Biochemist: Which surface of the target does this nanobody cover? The target is MoaC, the probable cyclic pyranopterin monophosphate synthase of Pyrobaculum aerophilum.

Target sequence: MIVDISKKPDVFRYARASANADVKKCNTAVAAKAATVASRYLPFLHPLPLSATAWCKDGKFYVEGIAHWQTGVEMDVLFGVLVGLLGSGAVKIENLRVEIKQKQTTPPIIENVNTSEAPITREGDLVASAYGRMKVVNLDIVKNPVEKGHPIYAAQTAAALNAKRLCELLGGPCPSVQHFKIEIITSDSVEVRTFIKARDITPAPEALFSAGVALLTIWDMIKKYEKDENGQYPYTYISELHLD

Starting nanobody: EVQLVESGGGLVQPGGSLTLSCAASGFTFSSYWLAWYRQAPGKKRELVAGISSGGDTWYMDSVKGRFTISRDNAKNSVYLQMNSLRAEDTAVYYCAAEYGDSYIDYWGQGTLVTVSS

In silico complex, binder last:
Amino acid sequence: MIVDISKKPDVFRYARASANADVKKCNTAVAAKAATVASRYLPFLHPLPLSATAWCKDGKFYVEGIAHWQTGVEMDVLFGVLVGLLGSGAVKIENLRVEIKQKQTTPPIIENVNTSEAPITREGDLVASAYGRMKVVNLDIVKNPVEKGHPIYAAQTAAALNAKRLCELLGGPCPSVQHFKIEIITSDSVEVRTFIKARDITPAPEALFSAGVALLTIWDMIKKYEKDENGQYPYTYISELHLD
Amino acid sequence: EVQLVESGGGLVQPGGSLTLSCAASGFTFSSYWLAWYRQAPGKKRELVAGISSGGDTWYMDSVKGRFTISRDNAKNSVYLQMNSLRAEDTAVYYCAAEYGDSYIDYWGQGTLVTVSS
Repeated sequence: MIVDISKKPDVFRYARASANADVKKCNTAVAAKAATVASRYLPFLHPLPLSATAWCKDGKFYVEGIAHWQTGVEMDVLFGVLVGLLGSGAVKIENLRVEIKQKQTTPPIIENVNTSEAPITREGDLVASAYGRMKVVNLDIVKNPVEKGHPIYAAQTAAALNAKRLCELLGGPCPSVQHFKIEIITSDSVEVRTFIKARDITPAPEALFSAGVALLTIWDMIKKYEKDENGQYPYTYISELHLD
Repeated sequence: EVQLVESGGGLVQPGGSLTLSCAASGFTFSSYWLAWYRQAPGKKRELVAGISSGGDTWYMDSVKGRFTISRDNAKNSVYLQMNSLRAEDTAVYYCAAEYGDSYIDYWGQGTLVTVSS
């Protein structure tokens, strides 16, 4: 379910997300663009008119966004970081998290930091597997239906659909998916493993993307139970996301 | 003006019971996610229990089986039944309301629960 927000007022919604990754060249243009269209990929996000900026500093990739709108923008900027890092050639991503989210009556300052591009190289086998782990406060909610639906089943569906859609965001040649498999386990965290076979082009970025989308879909569905009293996520983040 | 007013706090012995109530006004109660938070001295405020507009409930691990959240949309009220109370349940308990998936829109003033022998 896309939650009913018809009675929420428009206010300035701000968020900044980050992740650690070892990339040679940051694709900040792809990250900023991806954040603005995140609701097309994460199935329960409300569409909103996002302005987004991305940058790299000291081994971290950042996306921040603002909208004058009815909903927060933290899931959109998280998605931007994920796609930006995949567009930068990342094969290992750590600590994908919301650094801060706010609502305010006056517009925050967003720096327009433009824009590096990195070409995506698709080195690797035609079979790829990825692993992701998300820390959460409320593991039991992940196992049970919530207002938006069942988090695990929704994540499996979103991941499968998105395994075929990363190249809409990155451009270039698309793998022809021949097989997709996903396993989601709740242990002391939420763990995901994806497996993809493709015909002519390595699906390694798609294995990572589909795993990340699964975790972000779960996060979006449970986020009201993860927030502290100030609306922040001090204990909820994707701790690791990497190729096997 | 929006108000959330908690009541039912007090001093209770370990193993005892209390019922907290939160009366709401100034908004469309039935559309909101309602929750109880608590804050012990020197600790961060933590989510104890939540209930969706559709009636789905959630509990933190340490209170499962002991606490029950409920809502009465006709009375614009949310309740926390607290059984088998322990010393670590001592805190100020806050009612909270959220519409959509954004931020807590409204907070109550809090009611003190003290569990002490």

Structural biologist: The site spans the target's N-terminal loop and neighbouring strands, loops and helices, although the starting nanobody has no reliable placement. All structures and effects here are computed predictions, plausible but unconfirmed by measurement. Each mutant is compared with the baseline, the best design so far.

Biochemist: Is a mutant with Trp58Leu in CDR2 and Asp101Glu in CDR3 likely to gain or lose affinity?

Structural biologist: Likely neither; predicted binding stays equally poor. Neither design docks convincingly, so there are no contacts to compare, and the baseline stands.

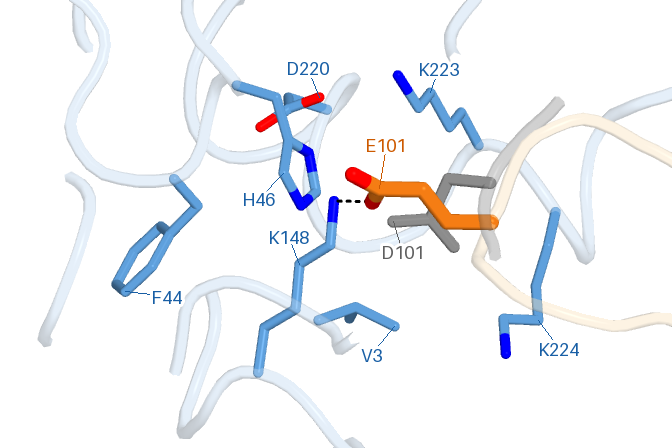
Asp101Glu, old side chain gray and new orange, with target residues including Lys148, Asp220 and Lys223 in blue. These views use one predicted model apiece and draw its polar contacts as dashes; the text counts only contacts that most of the models share.

Biochemist: What do Trp58Leu and the CDR3 changes Ala97Lys and Ile104Leu do to binding strength?

Structural biologist: It is predicted to be unaffected. With an added positive charge and reshaped hydrophobic side chains, the nanobody still finds no definite position. The changes are dropped.

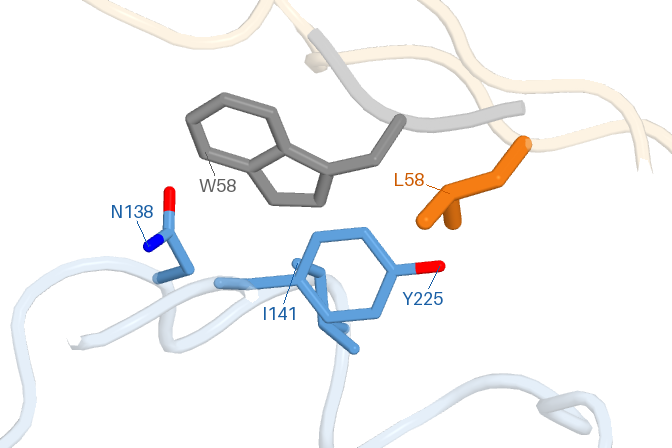
Trp58Leu with target Asn138, Ile141 and Tyr225.

Biochemist: Does Trp58Leu with Tyr99Trp in CDR3 reduce affinity?

Structural biologist: No, modelled affinity seems steady, and still poor. Placement remains uncertain with the larger CDR3 ring, so the starting design stays the baseline.

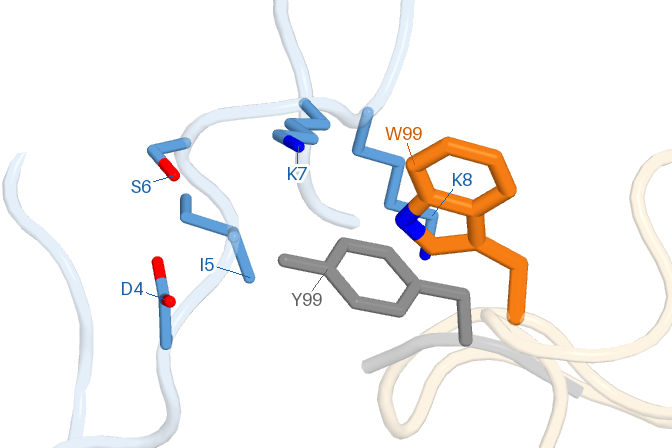
Tyr99Trp with target Asp4, Ile5, Lys7 and Lys8.

Biochemist: How does Trp58Leu with Ser102Glu in CDR3 affect complex formation?

Structural biologist: It is predicted to be favoured, and this mutant becomes the baseline. A defined interface appears, with Leu58 against target Ile141 and Tyr225. Glu102 forms salt bridges with target Lys8, Arg13 and Lys103, plus a backbone hydrogen bond to Lys227. Since Leu58 brings no improvement in the earlier mutants, an acid meeting this basic cluster plausibly matters, though Ser102Glu is not tested alone.

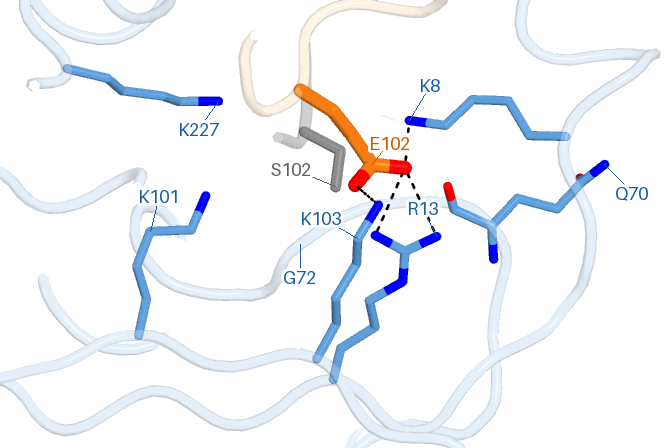
Ser102Glu with target Lys8, Arg13 and Lys103.

Biochemist: Would Leu58Ile, Glu102Ser and the framework change Asp61Lys gain or lose affinity?

Structural biologist: The prediction is a probable loss, so the baseline stays. The docking becomes uncertain. Serine cannot replace Glu102's salt bridges, but the mutant also alters Leu58 and Asp61, which lies against target Asp140, so the cause is unresolved.

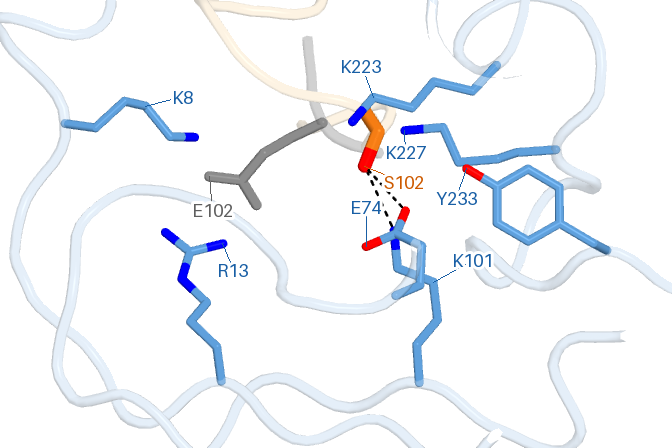
Glu102Ser with target Lys8, Arg13 and Lys227.

Biochemist: What is the impact of Leu58Tyr with Glu102Ser?

Structural biologist: Predicted binding strength decreases, and neither change is kept. The nanobody again has no settled position. Losing the acid may be responsible, or tyrosine may fit poorly beside target Ile141 and Tyr225.

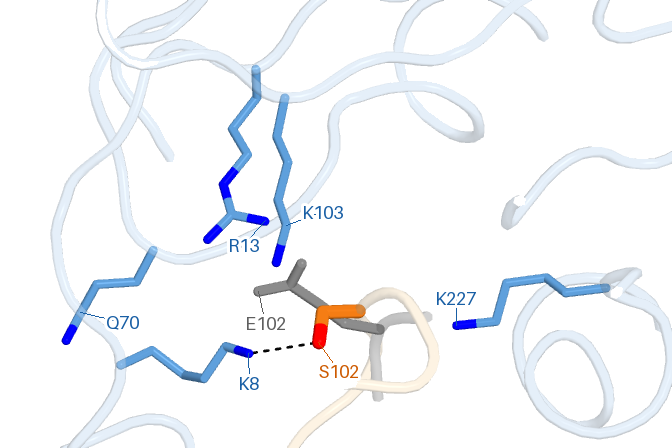
Glu102Ser with target Lys8, Arg13 and Lys103.

Biochemist: Do Glu98Asp and Glu102Ser, both in CDR3, reduce affinity?

Structural biologist: Yes, computed affinity seems to decrease, and the baseline holds. Glu98 pairs with target Lys224, which a shorter aspartate might not reach, while Ser102 lacks the charge for the basic cluster. No dependable complex emerges.

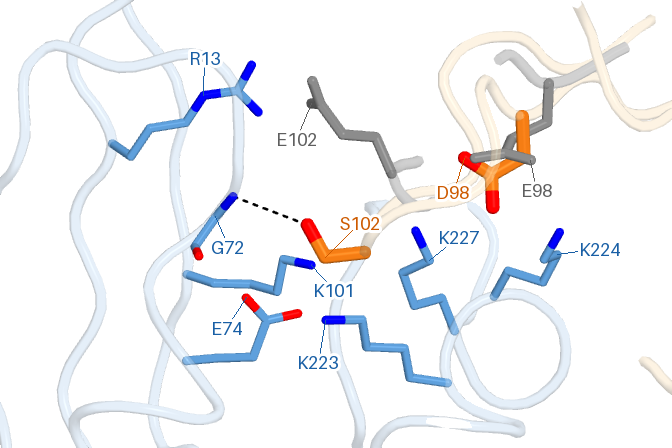
Glu102Ser and Glu98Asp with target Arg13, Lys224 and Lys227.

Biochemist: What happens to complex formation with Asp101Glu, Glu102Asp and Ile104Leu?

Structural biologist: It is predicted to be disfavoured, so these are discarded. In the baseline, Asp101 pairs with target Lys148 and Lys223, and binder Ile104 has no lasting contact. The mutant keeps both charges yet loses its defined placement. Side-chain reach may matter, but the contacts cannot show which change is responsible.

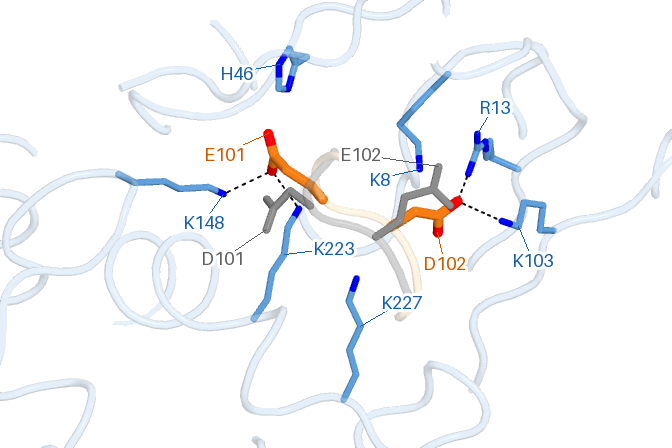
Asp101Glu and Glu102Asp with target Lys8, Arg13, Lys148 and Lys223.

Biochemist: Is affinity likely to rise or fall with Ser31Asp in CDR1, plus Asp56Ser and Leu58Val in CDR2?

Structural biologist: A large gain is predicted, making this the baseline. Asp31 turns a hydrogen bond with target Lys7 into a salt bridge. The smaller Val58 still rests on target Ile141 and Tyr225, while position 56 makes no consistent contact either way. Elsewhere, binder Lys64 and Glu98 gain salt bridges to target Asp140 and Lys227 respectively, as binder Asp61 and Lys64 give up hydrogen bonds. Better charge pairing may explain the gain, but no single change can be credited.

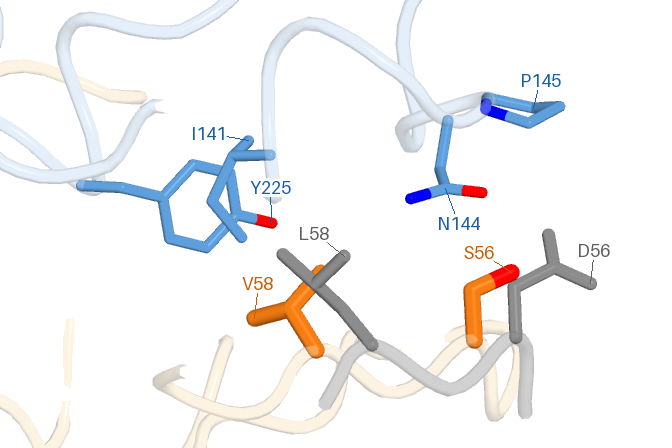
Leu58Val and Asp56Ser with target Ile141, Asn144, Pro145 and Tyr225.

Biochemist: How do Asp31Ser, Ser56Tyr and Glu102Ser affect binding strength?

Structural biologist: It decreases sharply in the prediction, so the baseline is unchanged. The nanobody stays docked, but salt bridges to target Lys7, Lys8 and Arg13 give way to hydrogen bonds with the lysines. Binder Tyr99 and Tyr103 also lose hydrogen bonds. Tyr56 gains packing on target Pro145, Val146 and Glu147, apparently without compensating.

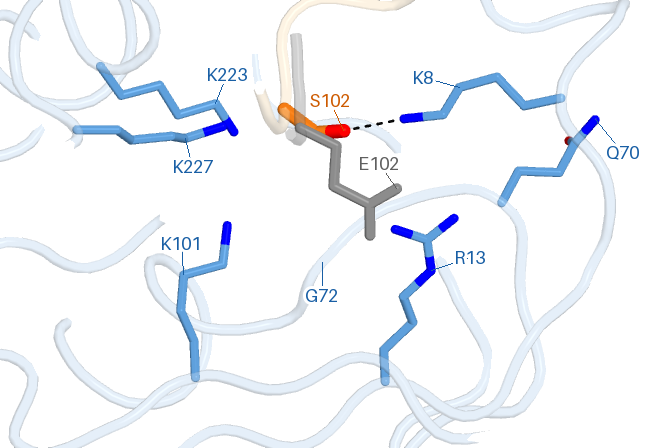
Glu102Ser with target Lys8, Arg13, Gly72 and Lys101.

Biochemist: Do Thr28Trp in CDR1, Tyr59Asn in CDR2, and Gly100Met and Asp101Tyr in CDR3 reduce affinity?

Structural biologist: Yes, predicted affinity falls steeply, and none is kept. The model cannot place this mutant reliably. Tyr101 removes the charge that pairs with target Lys148 and Lys224, and methionine may crowd the target's N-terminal loop, which Gly100 just brushes. Binder Thr28 and Tyr59 only graze the target, although their replacements could contribute too.

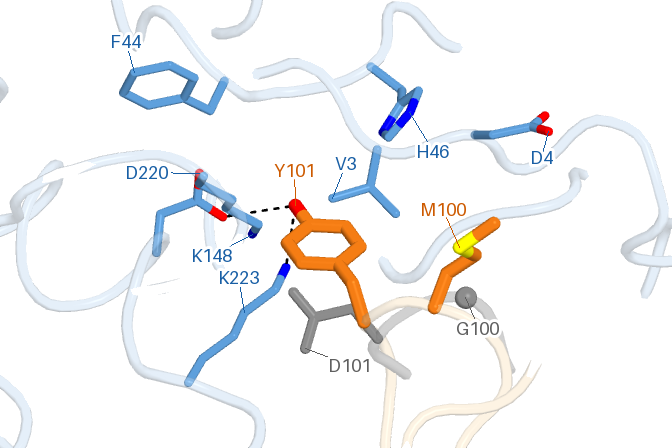
Asp101Tyr and Gly100Met with target Val3, Asp4, Lys148 and Lys223.

Biochemist: What is expected for complex formation with Asp31Ser and Trp33Asp in CDR1, Gly50Tyr in CDR2, and Glu102Asp and Tyr103Trp in CDR3?

Structural biologist: It is predicted to be favoured, and all of them enter the baseline. Tyr50 takes over Trp33's packing against target Lys224 and Tyr225. Asp33 pairs with that lysine, which binder Glu98 and Asp101 cease to bridge, despite sitting near the acidic target Glu147. Asp102 keeps the bridges to target Lys8 and Arg13, and Trp103 lies along target Lys101 to Lys103. Ser31 loses the bridge to target Lys7. The swap of roles around positions 33 and 50 may help, but it is not isolated.

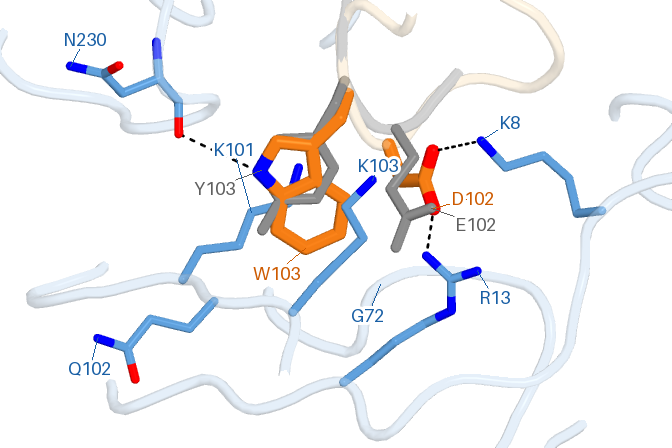
Glu102Asp and Tyr103Trp with target Lys8, Arg13, Gln102 and Asn230.

Biochemist: Would Asp61Lys, Gly100Asn and Trp103Tyr gain or lose affinity?

Structural biologist: They are expected to lose it, so the baseline stands. Lys61 only skims target Asp140, losing Asp61's packing and hydrogen bond despite its complementary charge. Asn100 bonds to the backbone of target Asp4, but binder Tyr99 loses its hold on target Asp4 and Ile5, perhaps through crowding. Tyr103 still follows the target strand.

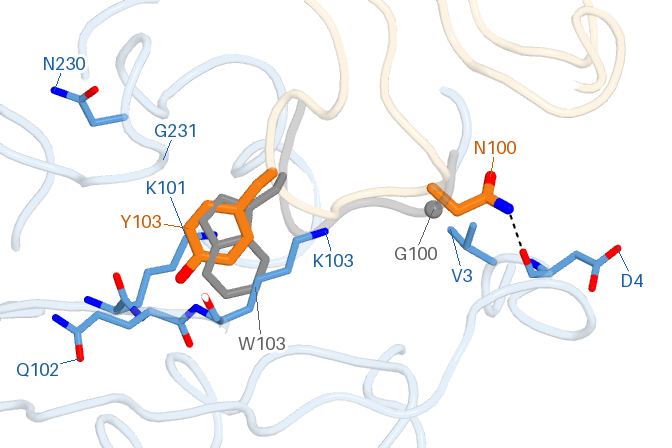
Trp103Tyr and Gly100Asn with target Val3, Asp4, Lys101 and Gln102.

Biochemist: What do Asp61Lys, Tyr99Trp and Trp103Tyr do to binding strength?

Structural biologist: Computed binding strength decreases, and these are dropped. Lys61 again makes little contact. Trp99 reaches target Pro9 but leaves Asp4 and Ile5, and lacks the hydroxyl that probably bonds to Asp4. Tyr103 keeps its strand contacts, so positions 61 and 99 are plausible causes.

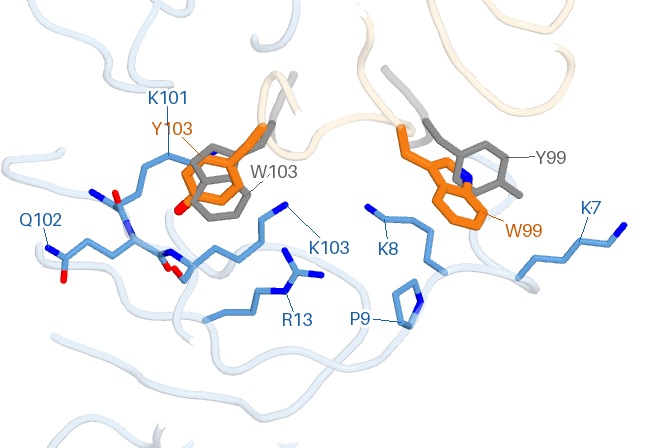
Trp103Tyr and Tyr99Trp with target Lys7, Lys8, Pro9 and Gln102.

Biochemist: Does Thr57Ile in CDR2, with Asp101Glu and Trp103Tyr, reduce affinity?

Structural biologist: No, predicted affinity seems to increase, and this becomes the baseline. Glu101 retains the bridges to target Lys148 and Lys223. Tyr103 hydrogen-bonds to the backbone of target Lys101 and Gln102 instead of Asn230. Ile57 has no persistent contact, though nearby binder Ser52 and Ser56 now engage target Glu147. Glu101 and Tyr103 also occur in poorer mutants, so context seems to matter.

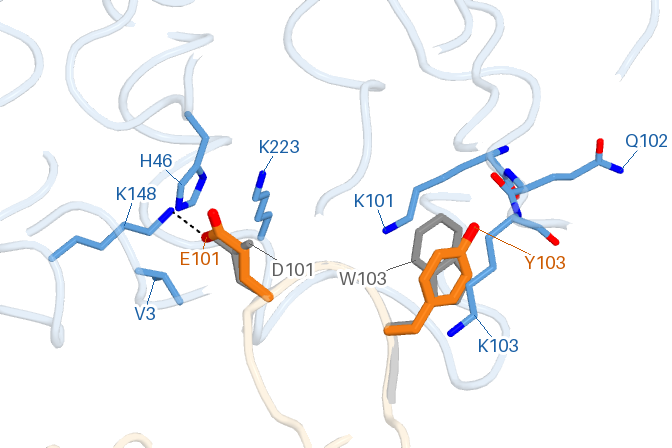
Asp101Glu and Trp103Tyr with target Lys101, Gln102, Lys148 and Lys223.

Biochemist: Which design is best overall?

Structural biologist: That last mutant, which has a confidently modelled interface and is predicted to bind far better than the start. It carries Trp33Asp, Gly50Tyr, Asp56Ser, Thr57Ile, Trp58Val, Asp101Glu and Ser102Asp.

Final nanobody: EVQLVESGGGLVQPGGSLTLSCAASGFTFSSYDLAWYRQAPGKKRELVAYISSGGSIVYMDSVKGRFTISRDNAKNSVYLQMNSLRAEDTAVYYCAAEYGEDYIDYWGQGTLVTVSS

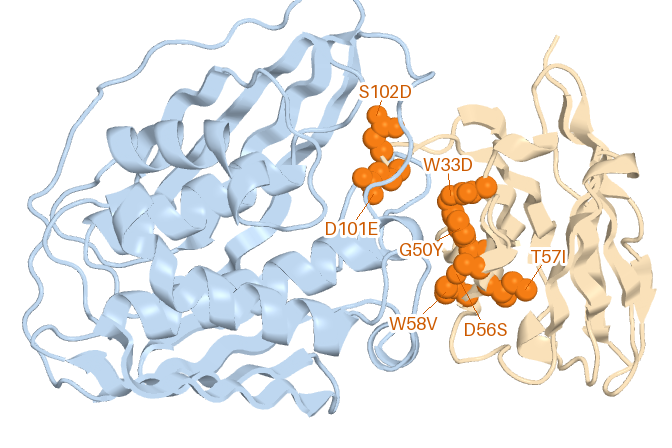
The final complex, target pale blue and binder pale orange, with side chains that differ from the start as orange spheres.

Biochemist: So what does this target want from a binder?

Structural biologist: The predictions favour acids facing its lysine-rich surface: binder position 102 against target Lys8 and Arg13, and 101 against target Lys148 and Lys223, supported by binder Asp33 and Glu98. Either aspartate or glutamate can serve at 101 and 102, depending on the surrounding sequence. They also favour binder Tyr50 and a compact Val58 at the patch around target Tyr225, Tyr99 on the target's N-terminal loop, and an aromatic ring at 103 along the target strand.

Removing the acid at 101 or 102, enlarging Gly100 and putting lysine at 61 all accompany weaker predicted binding. Those changes seem best avoided, although each is seen only in combination with others.